User: A tryptophan stands out in the site I am studying on 7,8-dihydroneopterin aldolase from an unclassified Oleiphilus. How does this 92-residue minibinder meet it?

Target: MHDIIFIEGLSVSASIGIFDWEKRVKQDLIIDCQMPYSLAKAGQTNSINDTVSYAEVANAIIAIVTSKHHDLLEHLADEITAHIFSAFPVDQIELKLAKPGAVPEAKSVGIVIQRSRV

Starting binder: SNASDAEVEAHMTKSVNMLRAGKKPAALVNAYLSFTAKIPAKQARPMTLELIKRMEKAAKEVGSPEHQLYFEEFRDIALDFLAQKEEREAAQ

Advisor: Every structure and outcome here is computed rather than measured, with each substitution judged by how a prediction rates the interface. The tryptophan, W21, sits in a target helix, surrounded by A26, V29, N30 and L33 of binder helix 2 and I77 of helix 4. Nearby, binder P25 and E73 lie against target V25, and binder S34 meets target P104. Salt bridges join binder K24 to target D28 and binder D80 to target R24.

User: Call the best design so far the parent sequence, and compare each round with it. What does A26H do in the binder?

Advisor: A26H is strongly disfavored by the calculation. The alanine nestles against target W21 and Q27, whereas with histidine the binder cannot be placed reliably. The ring probably needs more room than a methyl group leaves. The parent sequence stays.

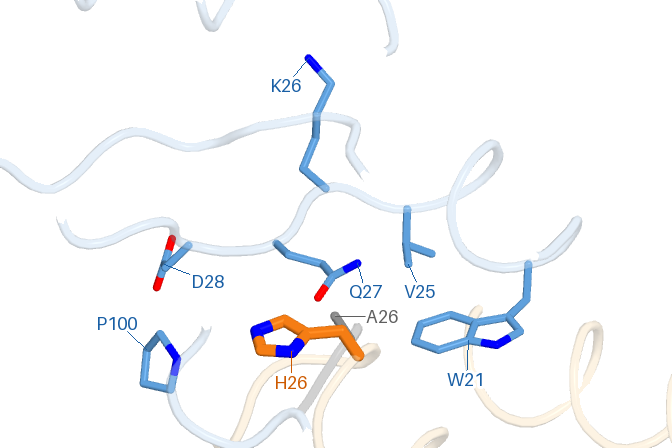
Binder substitution A26H, with the old side chain gray, the new one orange and target residues, including W21 and Q27, blue. In every panel, a dashed line is a polar contact in that particular model; the text follows the consensus of the predictions, so the two can differ.

User: What about T13N with H67Q?

Advisor: The calculation is indifferent to the pair, so neither is kept. Position 13 in binder helix 1 and position 67 in helix 4 make no consistent target contact before or after. Binder K24 loses its packing against target D28, at no evident cost.

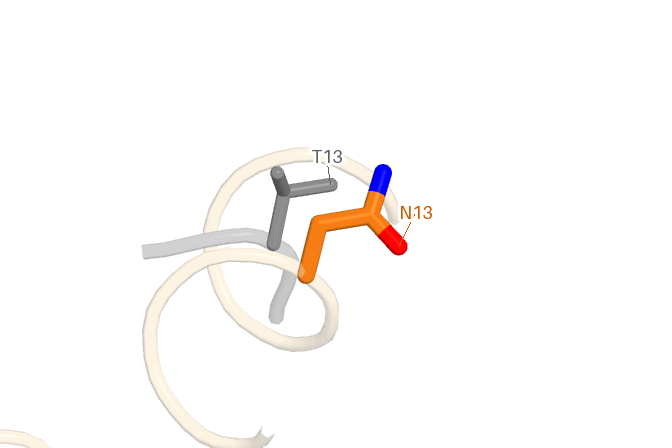
T13N in the binder, with no target residue near enough to draw.

User: And A26M together with L33Y?

Advisor: That combination is heavily disfavored and is dropped. Both original residues touch target W21, with A26 also meeting target Q27, and the variant has no dependable predicted arrangement. Added bulk around the tryptophan is a plausible cause, though the round cannot assign it to either substitution.

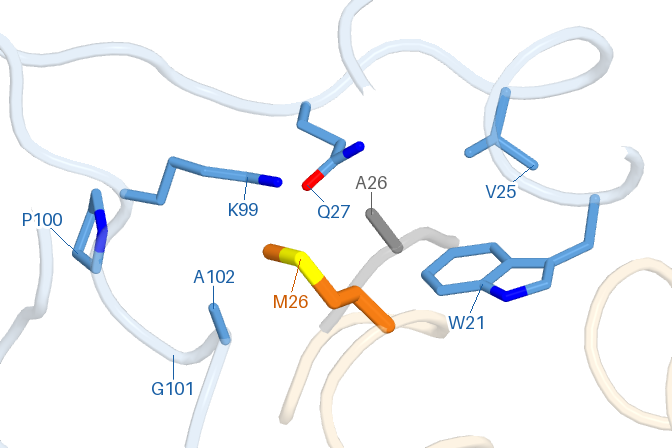
A26M in the binder, near target W21, Q27 and P100.

User: What does T13N do alone?

Advisor: It is neither favored nor disfavored. Threonine and asparagine both lack steady contact with the target from this part of helix 1, and the parent sequence keeps T13.

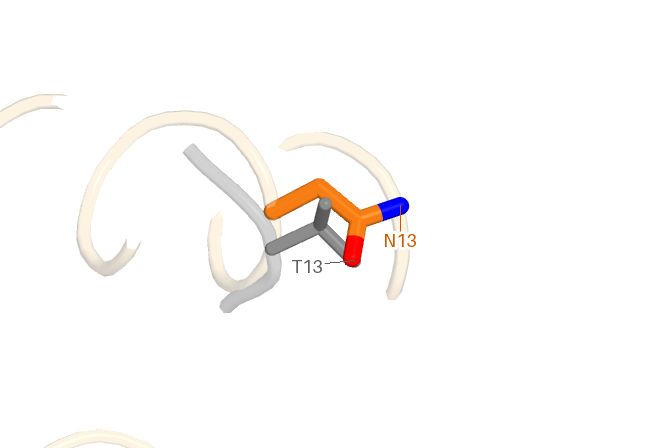
The binder's T13N substitution, with no target residue in drawing range.

User: How does F81L fare?

Advisor: F81L is favored by the calculation and enters the parent sequence. The phenylalanine in helix 4 has no lasting target contact, while leucine just grazes target W21. A smaller, more adaptable hydrophobic side chain may settle better beside the indole ring, although so light a contact is only a partial explanation.

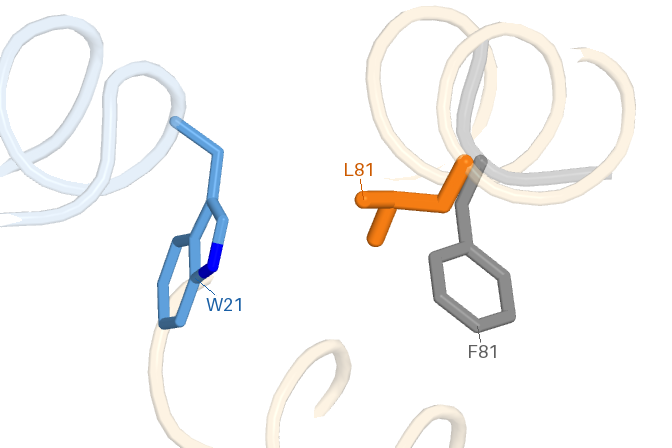
F81L in the binder, beside target W21.

User: What happens with K24N?

Advisor: The result is essentially unchanged, and lysine stays. From a binder loop, K24 rests against target Q27 and D28 and forms a salt bridge with the latter. Asparagine only brushes target K26, Q27 and D28. The salt bridge therefore seems dispensable, at least with this polar replacement.

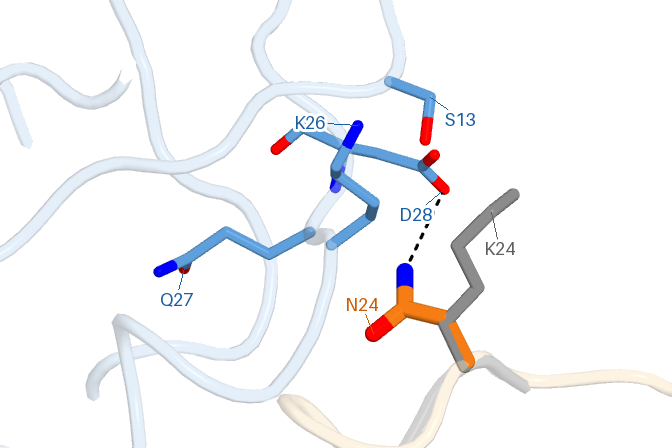
K24N in the binder, with target S13, K26, Q27 and D28.

User: Suppose the round combines D5R and T13N?

Advisor: They come out about level with the parent sequence and are not carried forward. Both lie in binder helix 1 without steady target contact in either form, which may be why even a charge reversal goes unnoticed.

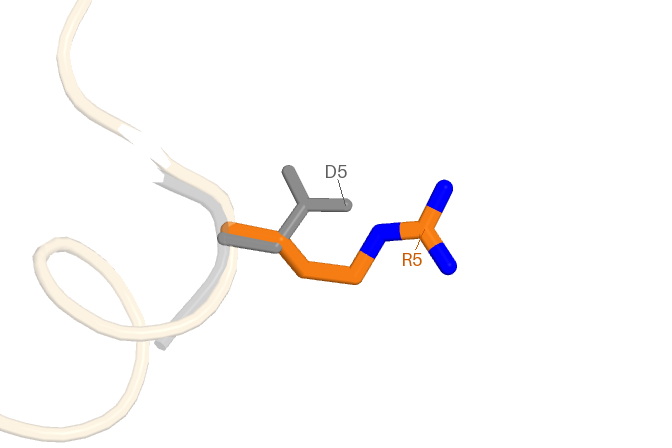
D5R in the binder, with no target residue close enough to show.

User: What is the outcome for S34I?

Advisor: The calculation disfavors it, so serine remains. Either side chain sits against P104 in a target loop, but with isoleucine, binder P25 loses its contact with target V25. The larger, branched residue may nudge helix 2 and disturb its other end.

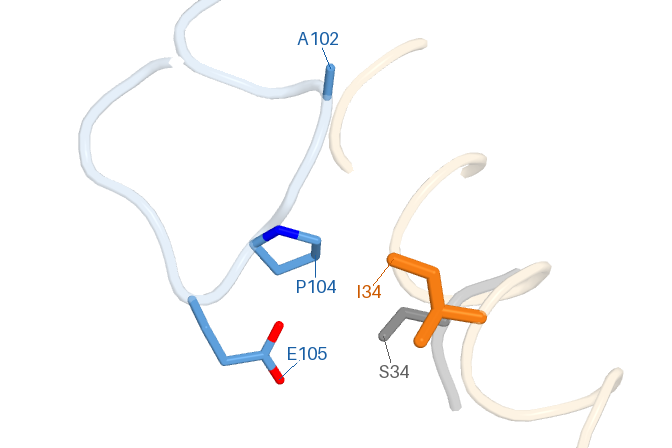
S34I in the binder, near target A102, P104 and E105.

User: And P25A?

Advisor: P25A is favored and joins F81L in the parent sequence. Proline, early in helix 2, presses against target V25, while alanine hardly reaches it. The contacts alone do not explain the gain. Perhaps removing the rigid ring lets the helix seat itself more comfortably.

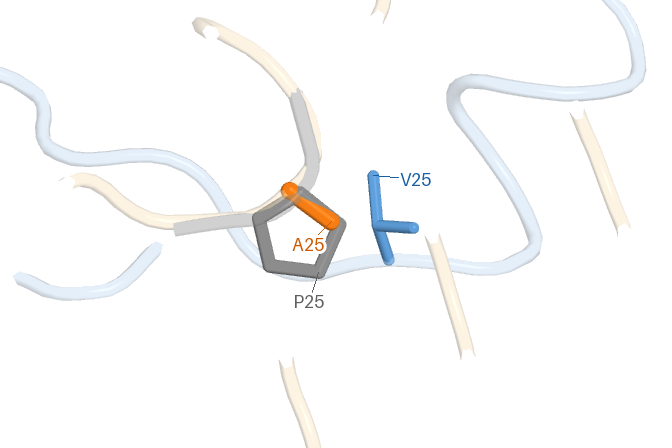
P25A in the binder, next to target V25.

User: How does I77E compare?

Advisor: It is disfavored by the calculation and is left behind. Isoleucine in helix 4 lies against target W21 and R24. Glutamate still touches the tryptophan and makes a salt bridge with the arginine. That pairing apparently fails to repay the cost of putting a charge where a hydrophobic side chain covers the ring.

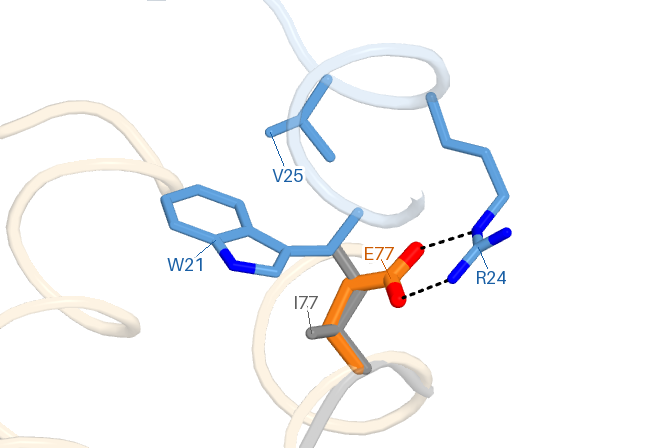
I77E in the binder, with target W21, R24 and V25.

User: What comes of A27V plus E73Q?

Advisor: Together they are favored, and both pass into the parent sequence. In helix 2, alanine only skims target G101, whereas valine fits against it, plausibly because glycine leaves its backbone accessible. In helix 4, glutamine keeps the contact that glutamate has with target V25 while shedding a charge beside that nonpolar residue. Either substitution, or both, could be responsible.

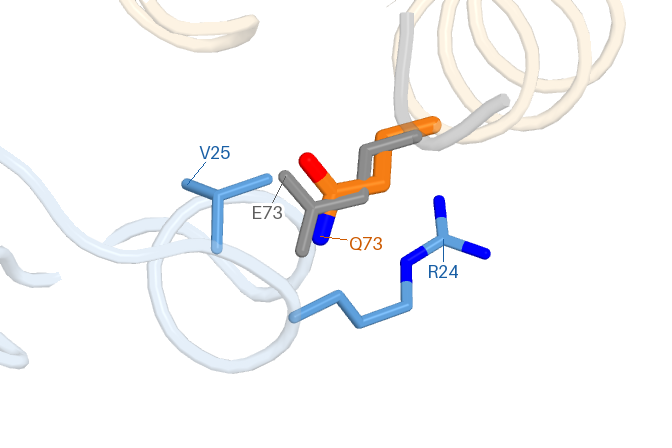
E73Q in the binder, near target R24 and V25.

User: How about A26T with A31K?

Advisor: This pair is disfavored, and the parent sequence stands. Threonine retains alanine's contacts with target W21 and Q27, and binder position 31 remains at the fringe of target P104. Binder K24 even gains a hydrogen bond to target S13. The contacts offer no clear cause; crowding at binder position 26 is possible, but it is not isolated here.

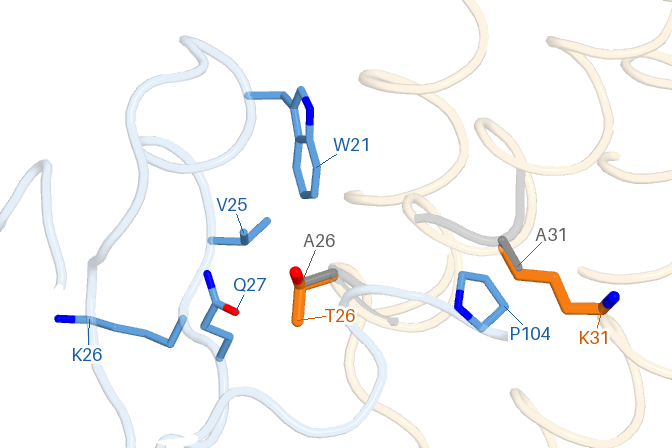
A26T and A31K in the binder, with target residues including W21, Q27 and P104.

User: What does A26R give?

Advisor: A26R is disfavored by a wide margin and is discarded. Alanine's fit against target W21 and Q27 gives way to a complex that cannot be modelled with confidence. Every larger residue tried here, alone or in a pair, has fared worse, which suggests space for little more than a methyl group.

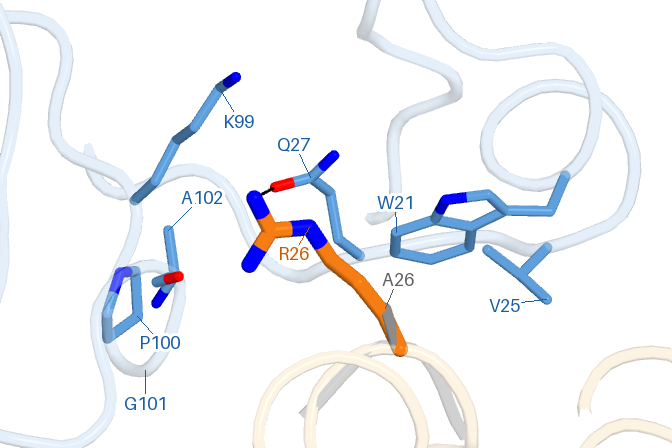
A26R in the binder, among target residues including W21, Q27 and P100.

User: And A31Q?

Advisor: The calculation shows no real preference, so alanine is retained. Both residues make only glancing contact with target P104 from helix 2. This tolerance of a longer side chain hints that threonine is the trouble in the A26T and A31K round, though glutamine does not test lysine's charge.

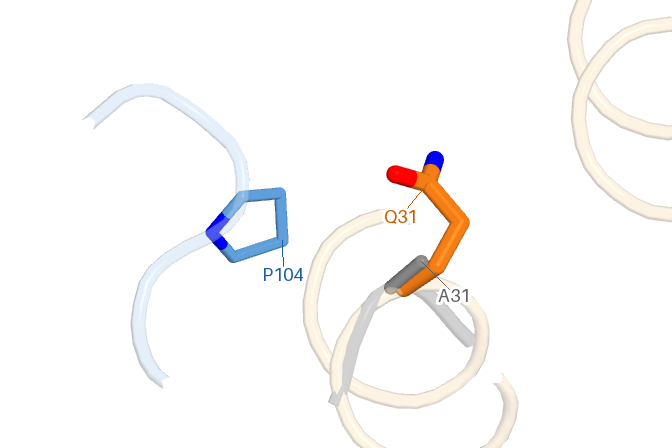
A31Q in the binder, beside target P104.

User: Where does K60D land?

Advisor: It lands about even with the parent sequence and is not adopted. Position 60 belongs to binder helix 3, where neither lysine nor aspartate engages the target consistently.

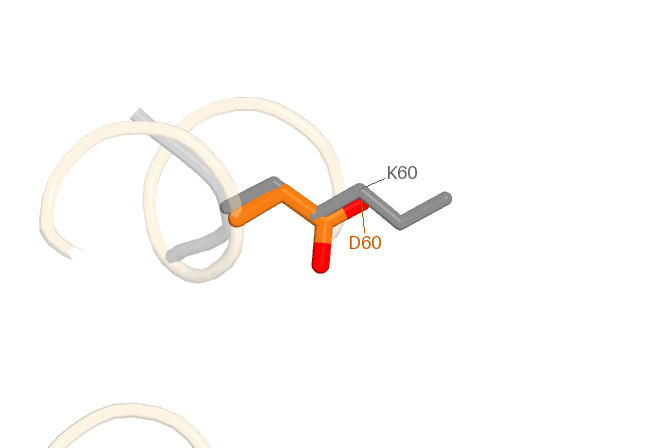
K60D in the binder, with no target residue near enough to appear.

User: What about K14N and A25L together?

Advisor: They are strongly disfavored by the calculation, and neither is kept. Position 14 in helix 1 has no steady target contact either way. Leucine makes fuller contact with target V25 than alanine does, but binder Q73 loses that same valine and binder V27 comes off target G101. Leucine may be propping the surfaces apart, although K14N cannot be excluded.

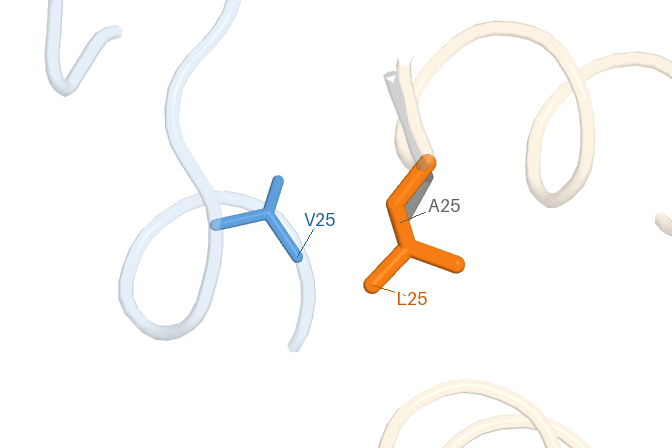
A25L in the binder, next to target V25.

User: How does K24V turn out?

Advisor: K24V is disfavored, so the loop keeps its lysine. In this parent sequence, K24 lies along target K26 and D28 and pairs with the aspartate's charge. Valine merely grazes target K26, and binder V27 loses target G101. Since asparagine gives up the salt bridge harmlessly in an earlier parent sequence, valine's branched, nonpolar shape may be what suits this loop poorly.

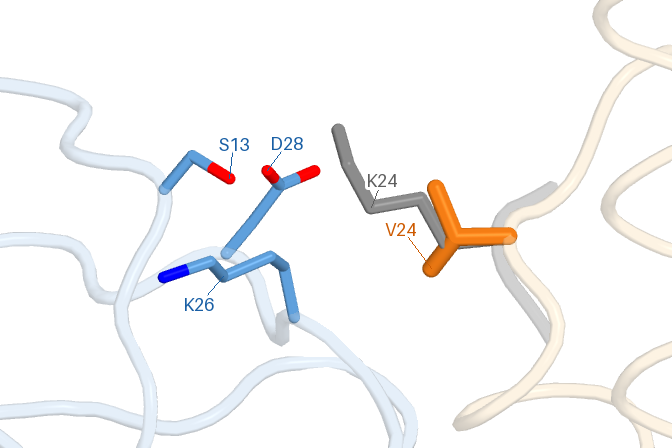
K24V in the binder, with target S13, K26 and D28.

User: What is predicted for V27L with I77H?

Advisor: The pair is sharply disfavored and is set aside. Binder V27 normally meets target G101, and I77 spans target W21 and R24, but the variant yields no trustworthy placement. Leucine might be too long, or histidine too polar and rigid; their effects cannot be separated.

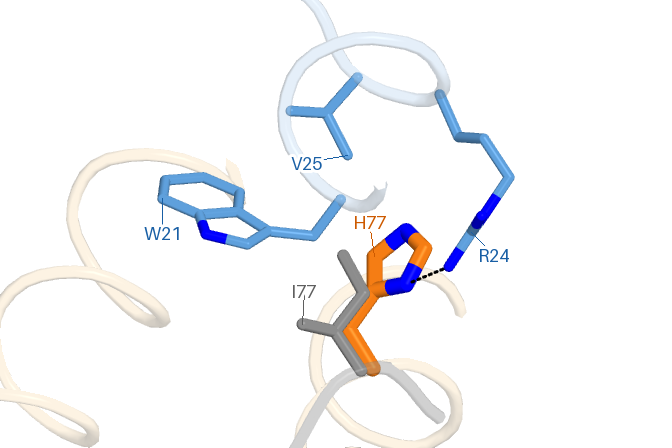
I77H in the binder, near target W21, R24 and V25.

User: And I77W?

Advisor: The calculation strongly disfavors I77W, and isoleucine stays. In place of the contacts with target W21 and R24, there is no reliably modelled complex. Tryptophan is largely hydrophobic but much bulkier, so size and shape probably matter here as well as polarity.

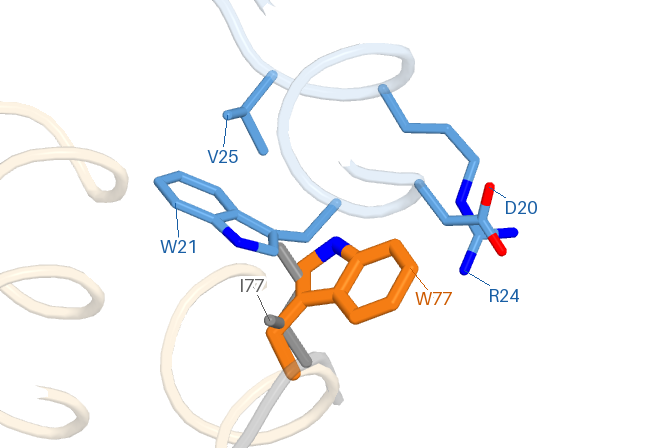
I77W in the binder, with target D20, W21, R24 and V25.

User: Which design comes out best overall?

Advisor: The one carrying P25A, A27V, E73Q and F81L is strongly favored over the start, and its interface is predicted with confidence.

Its sequence is: SNASDAEVEAHMTKSVNMLRAGKKAAVLVNAYLSFTAKIPAKQARPMTLELIKRMEKAAKEVGSPEHQLYFEQFRDIALDLLAQKEEREAAQ

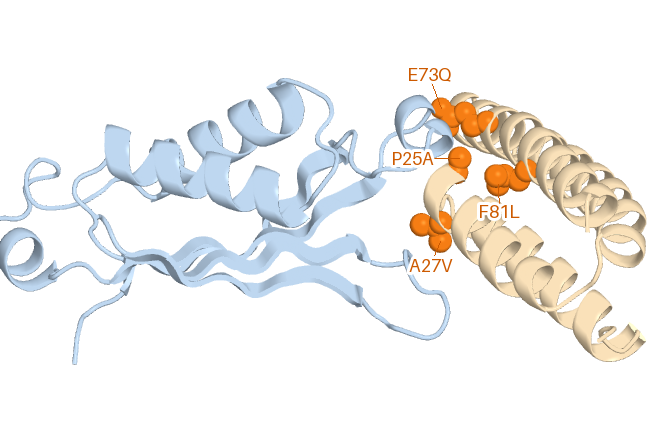
The whole final complex, with the target pale blue, the binder pale orange and side chains that differ from the start as orange spheres.

User: What does this target want from a binder?

Advisor: The predictions favor a close, mostly hydrophobic cradle for target W21, built from binder A26, V29, N30, L33 and I77. Position 26 does best as a tiny alanine, and position 77 as a medium-sized aliphatic residue that also meets target R24. At the cradle's edge, leucine is preferred to phenylalanine at position 81. Binder V29, N30 and L33 are never varied alone, nor is D80 with its salt bridge to target R24, so their roles rest on modelled contacts.

Around that core, the predictions favor alanine at binder position 25, a small serine at 34 against target P104, and a polar residue, lysine or asparagine, at 24 near target D28. Binder V27 against target G101 and Q73 against target V25 are supported as a pair. The substitutions tried at binder positions 5, 13, 60 and 67 make little difference.

For predicted binding, the things to avoid are bulk at binder position 26 and probably 25, branched hydrophobic residues at 24 and 34, and a negative charge or large ring at 77. An extra salt bridge or hydrogen bond does not by itself make a design favored; the fit around the target's tryptophan appears to matter more.